# Review of minibinder variants against a bacterial TIGR00730 family Rossmann fold protein

Target, a TIGR00730 family Rossmann fold protein: MSKIISVFGSARLSEDSVYYKECFSLCDKLAKLGYGIKTGGGGGIMQAANKAAYLNNVESIGINIKLPHEQKLNEYCTKSYLFTDLSLRKQELLKDVQAVIVCAGGYGTLDELFEILTLSQTKLKTMKIILFNKEFFSPLIDFFKNTLLKHNLIDNESLKIFTLCDNEEEVLKYLHL

Starting binder: QDDDPDADPNDIVIDLDIPDGGRIARWRIRIKENGVVILRTLDGSPLSEKVHQALFAAIARAL

Predicted starting complex, target first:
Amino acid sequence: MSKIISVFGSARLSEDSVYYKECFSLCDKLAKLGYGIKTGGGGGIMQAANKAAYLNNVESIGINIKLPHEQKLNEYCTKSYLFTDLSLRKQELLKDVQAVIVCAGGYGTLDELFEILTLSQTKLKTMKIILFNKEFFSPLIDFFKNTLLKHNLIDNESLKIFTLCDNEEEVLKYLHL
Amino acid sequence: QDDDPDADPNDIVIDLDIPDGGRIARWRIRIKENGVVILRTLDGSPLSEKVHQALFAAIARAL
């Protein structure tokens, strides 16, 4: 059984951000339980997650892509996958992981989220999906319920694909840790 | 046998000794059949960004 968790999140948040601190604290606890961490390898939330893995001597993996506006590998990855294809990179982010934790982020983070939601809805891939921070994600969940579900564009089972967590205790409980 | 969880029989594996801040870091380069490149340090140290960029550029030119 793979002991790897994938973490999606902003490349832009600084260490002073509450979102950064929350992600680091969560990943620190997961790493102490023996879980390696896989991210897109960039800064911000991804760096927070990889830092936790590195400091706890578990696998710290960056899944990188070469883009015209190149993203730097954060300084806490001990293993790197190098892609030139965005679709293959997104597949690798989801490969051989026990769960996906989606933290605060922008369009790149939401792109990754919607890929796993679609794969799960179509039953092409099944895994635990955690949206971490209720304040950040509540507007999105409201859109799912009040627009998509209300207009029959998704069903009630589509809302059960993910779990919304507000703190690390809820995450650990959901992962049965 | 290769204990790397990423290992496949057709992989190309290159181990390199790279000077890094007055010491030698041993890097493993794994090239998958589908062209994916996996870089890791063998001593648990972080991947130096400058070395990472240089190796990626060199590998991309060779492929």

Every structure and effect reported here comes from computational prediction, not measurement.

## 1. I38K

The binder's I38, on strand 3, rested against target K79 and Y81. Mutating it to lysine was predicted to diminish binding, so the starting design remained the baseline. The variant could not be placed reliably on the target, perhaps because a nonpolar contact had become a positive charge beside K79.

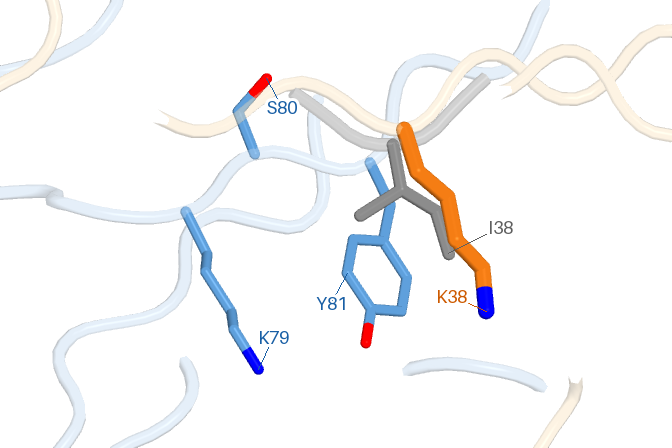
I38K with target K79, S80 and Y81, showing the old side chain in gray, the new one in orange and target residues in blue. Dashes in these pictures mark polar contacts in a single prediction; a bond that most other predictions lack is treated as absent in the text.

## 2. I38R

Arginine replaced the same isoleucine next to target K79 and Y81. Computed binding went down, and I38 stayed. Again no reliable complex emerged. Taken together, the two variants suggest that this site disfavors positive charge.

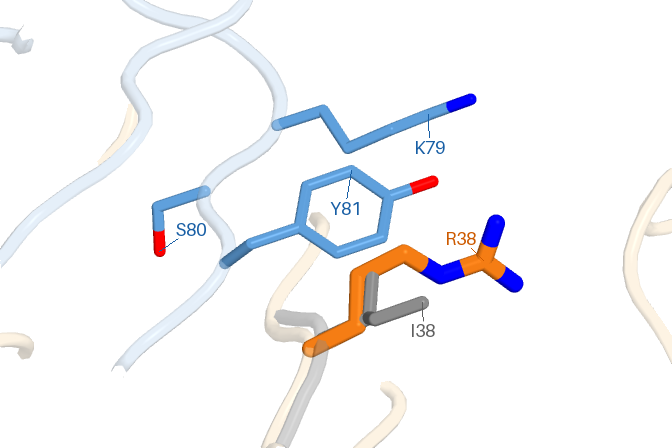
I38R with target K79, S80 and Y81.

## 3. D6P+V37F+Q53R

In the binder, loop residue D6 formed a salt bridge with target K79 and a hydrogen bond to Y81, strand residue V37 paired with target L82 through the backbone, and helix residue Q53 grazed target E70. With all three mutated, predicted binding was unchanged, and none was kept.

P6 made no lasting contact, F37 preserved the backbone bond, and R53 leaned on E70. Binder E49 also reached target L73. The mutations may each have been neutral, or may have offset one another.

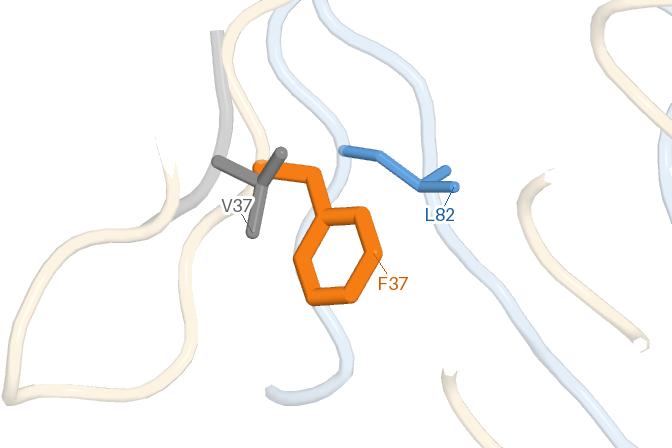
V37F with target L82.

## 4. D4L

The binder's loop residue D4 only brushed target K79. Leucine left computed binding about level and was not adopted. It found no consistent partner, suggesting that this position lay outside the working interface.

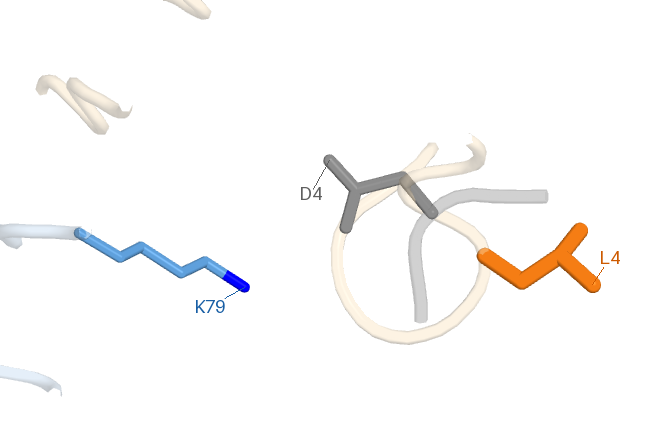
D4L with target K79.

## 5. D6P

This variant changed only binder D6, the polar partner of target K79 and Y81. The predicted effect was neutral, and the baseline stood. Proline gave up both interactions. Exposed salt bridges often contribute little because water competes for the charges, which may apply here.

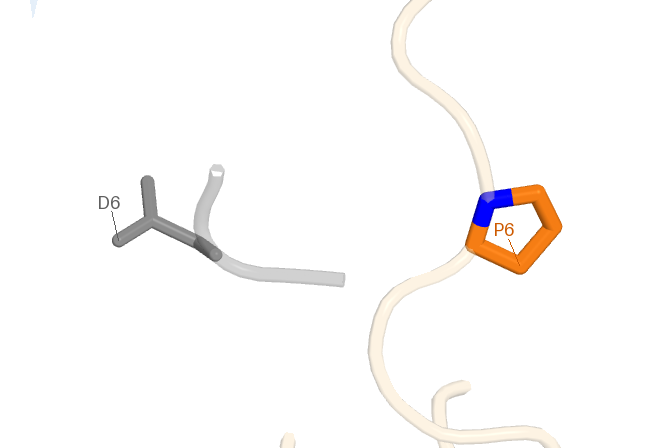
D6P, with the old binder overlaid on the new pose and no target residue near enough to draw.

## 6. P46L

P46, in the binder loop following strand 3, touched target Y54. Leucine was predicted to boost binding greatly, and this variant became the baseline.

L46 lay against both Y54 and Y76 of the target. Binder T41 gained packing with target T78, and binder Q53 with target L73. Meanwhile, binder L47 lost its contacts with target L73 and C77, and binder E49 approached the like-charged target E75. Leucine probably covered the two tyrosines better, although releasing proline's backbone constraint may also have helped the loop resettle.

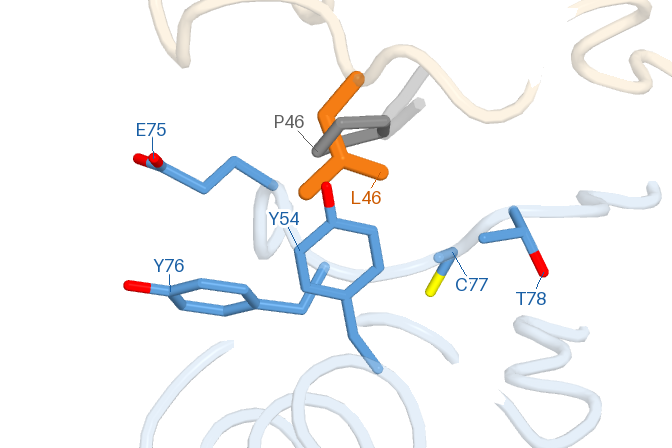
P46L with target Y54, E75, Y76, C77 and T78.

## 7. A60F

On the binder's helix, A60 touched target K66 and hydrogen-bonded to it through the backbone. Computed binding went up with phenylalanine, which joined the baseline.

F60 itself had no stable target contact, so direct packing does not explain the gain. Elsewhere, binder V37, G44 and L46 gained contacts with target L82, Y54 and E75, respectively, and binder E49 no longer sat close to E75. Binder Q53 and F56 lost target L73 and N64, respectively. The benefit may have come from a shift in how the binder sat.

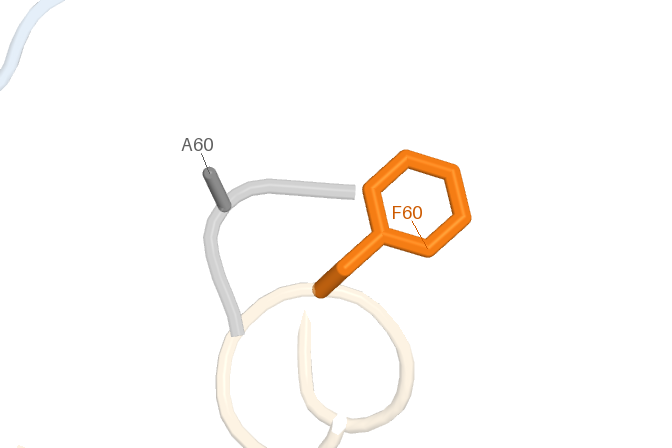
A60F, with the old binder overlaid on the new pose and no target residue within drawing range.

## 8. S48T+H52Q+L63Q

The binder's loop residue S48 had no regular partner, helix residue H52 touched target Q71 and hydrogen-bonded to its backbone, and terminal L63 skimmed target K66. Predicted binding was improved, and all three mutations were carried forward.

Q52 packed against target L73 and hydrogen-bonded to its backbone, while binder F56 also reached L73. T48 lightly touched target E75, and Q63 remained marginal at K66. Better coverage of L73 is a plausible cause, but no single mutation can be credited.

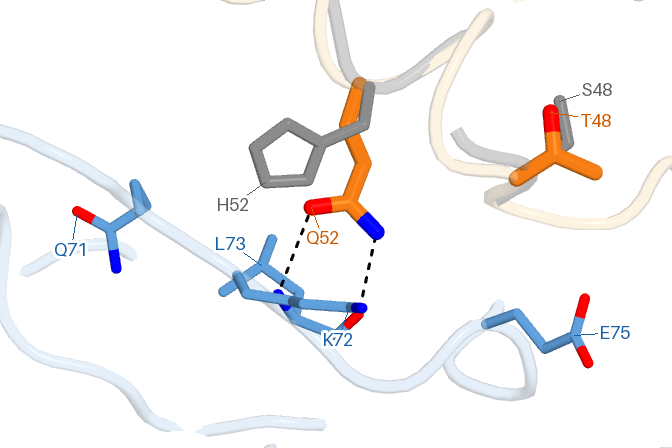
H52Q+S48T with target Q71, K72, L73 and E75.

## 9. L39I

L39, on binder strand 3, shared a backbone hydrogen bond with target S80. Isoleucine made no appreciable difference to predicted binding, so leucine stayed. I39 preserved the bond and added packing against S80, suggesting that either aliphatic side chain could support the strand pairing.

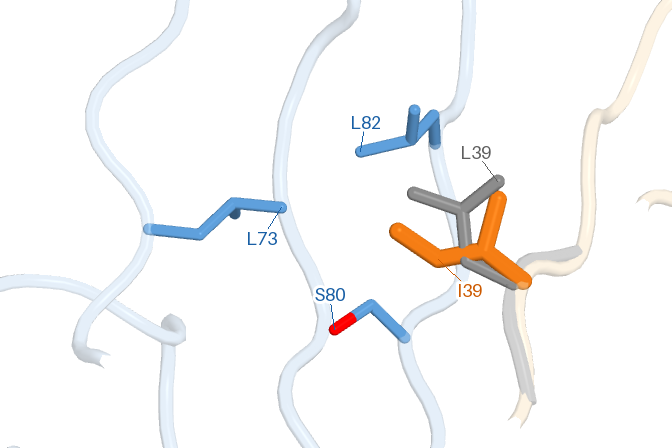
L39I with target L73, S80 and L82.

## 10. L47E

The binder's loop residue L47 lay against target L73 and E75, with a backbone hydrogen bond to the latter. The predicted effect of glutamate was negative, and it was dropped.

E47 retained those contacts, though binder W27 lost target T78. The likely cost was chemical: a carboxylate is a poor neighbor for both nonpolar L73 and acidic E75.

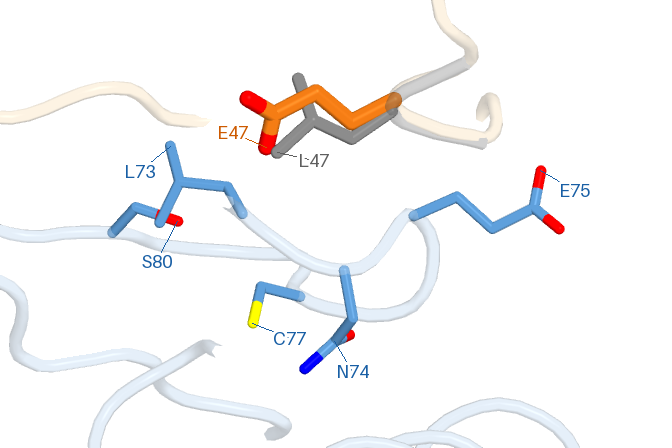
L47E with target L73, N74, E75, C77 and S80.

## 11. Q63M

At the binder's C-terminus, Q63 made only glancing contact with target K66. Computed binding held steady with methionine, and the baseline was retained. M63 was just as peripheral, which probably explains why its chemistry mattered little.

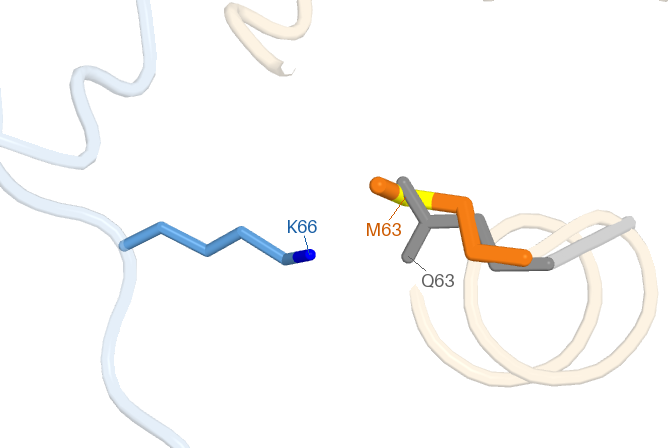
Q63M with target K66.

## 12. Q52V

Q52 on the binder's helix touched target L73 and hydrogen-bonded to its backbone. With valine, predicted binding was essentially unchanged, so glutamine remained.

V52 kept the packing without the hydrogen bond. Binder L39 gained target L82, while binder W27 lost target T78. The hydrogen bond therefore appeared dispensable, unless the new packing compensated for it.

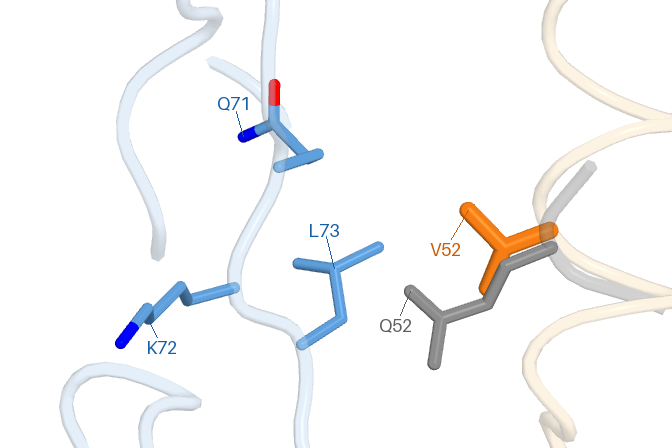
Q52V with target Q71, K72 and L73.

## 13. V37L

On binder strand 3, V37 met target L82 through both packing and a backbone hydrogen bond. Leucine had a neutral predicted effect and was not kept.

L37 maintained both interactions and reached target K66. Binder D6 and L39 gained packing with target Y81 and L82, respectively, and binder W27 lost target T78. As with the earlier F37, the backbone bond survived, and it probably mattered more than side-chain size.

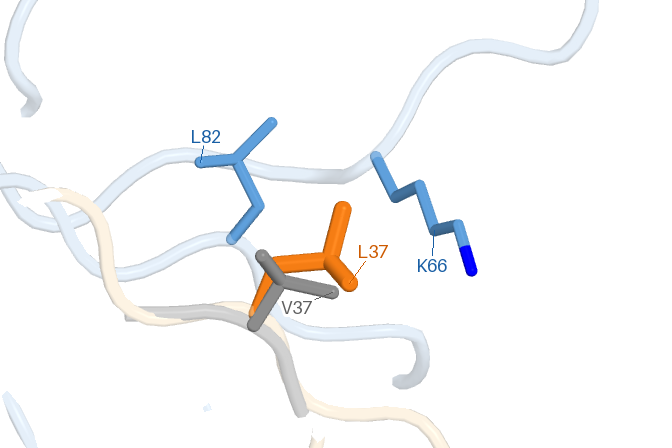
V37L with target K66 and L82.

## 14. L46R

The binder's loop residue L46 sat against target Y54, E75 and Y76. Computed binding stayed about the same with arginine, leaving leucine in the baseline.

R46 touched all three and added a salt bridge to E75. Its flexible hydrocarbon stem may have stood in for leucine, with the salt bridge merely repaying the cost of taking a charge out of water.

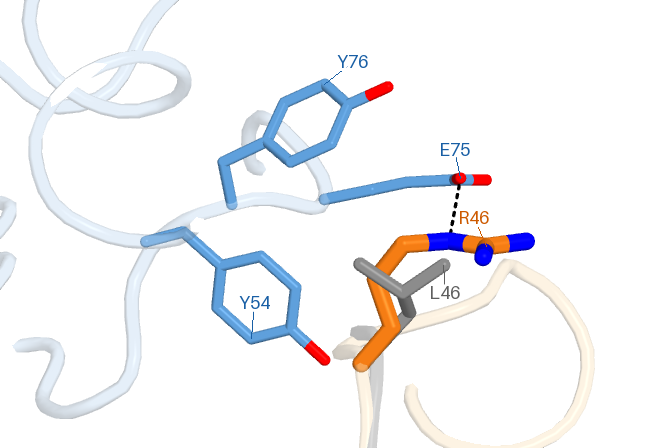
L46R with target Y54, E75 and Y76.

## 15. L39K

Lysine replaced binder L39, the strand residue paired with the backbone of target S80. This was predicted to diminish binding, and the baseline stood.

K39 lost that bond and touched target K79 instead. Binder V36 and V37 parted from target F83 and L82, while binder N34 engaged target T84 and L88. Since isoleucine was tolerated, the charge probably unsettled the strand and shifted its pairing.

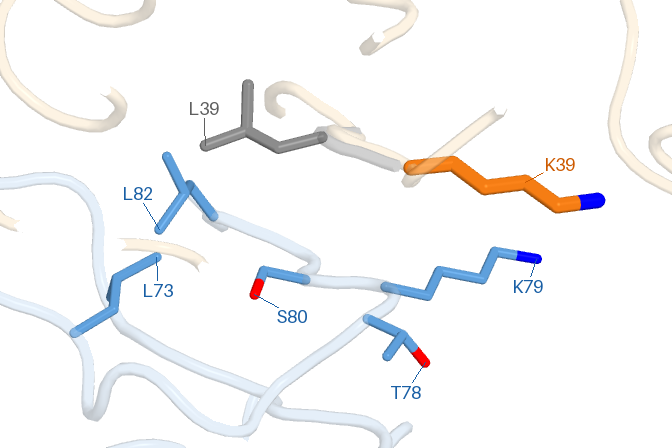
L39K with target L73, T78, K79, S80 and L82.

## 16. L46F

Phenylalanine took the place of binder L46, which contacted target Y54, E75 and Y76. Predicted binding was reduced, and leucine was retained.

F46 kept both tyrosines but lost E75, and binder F56 lost target L73. A rigid ring may have fitted less well than the more adaptable leucine or arginine, disturbing the nearby helix contact.

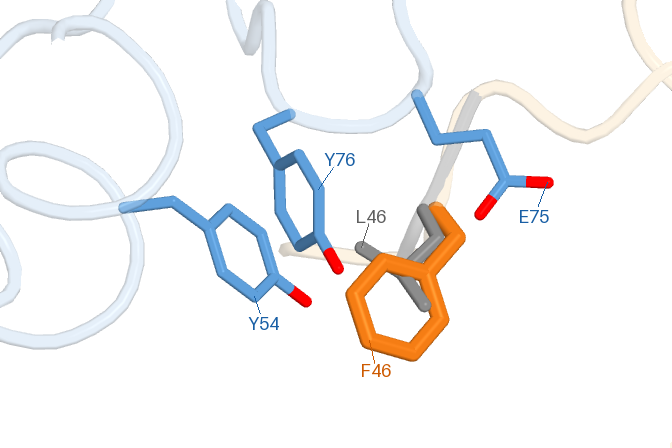
L46F with target Y54, E75 and Y76.

## The best design and what the target favors

Variant 8 was best overall, carrying P46L+S48T+H52Q+A60F+L63Q, with predicted binding far better than at the start.

Final binder: QDDDPDADPNDIVIDLDIPDGGRIARWRIRIKENGVVILRTLDGSLLTEKVQQALFAAIFRAQ

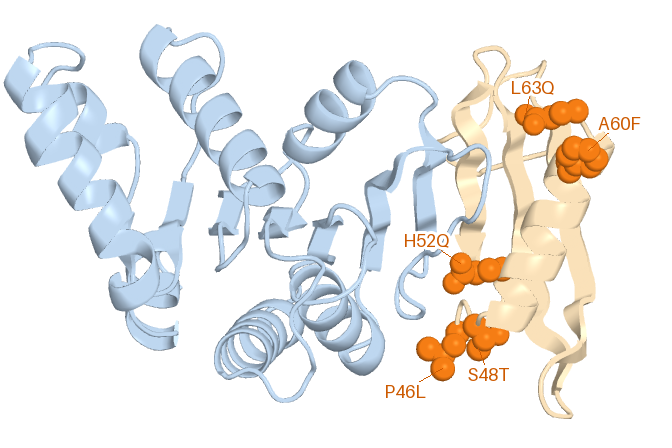
The final complex, with the target in pale blue, the binder in pale orange and side chains that differ from the start as orange spheres.

The predictions favor a binder strand whose positions 37, 39 and 41 pair with the backbones of target L82, S80 and T78. Along it, they favor isoleucine at 38 against target K79 and Y81, and leucine or isoleucine at 39. Position 37 is more forgiving of size.

In the following binder loop, they favor leucine or arginine at 46, spanning target Y54 and Y76, and leucine at 47 beside target L73 and E75. On the helix, glutamine or valine at 52 can join F56 against L73. Phenylalanine at 60 is favored too, apparently indirectly, while binder positions 4, 6 and 63 seem to matter little.

The choices to avoid, by these predictions, are positive charge at binder 38 or 39, glutamate at 47, and proline or phenylalanine at 46.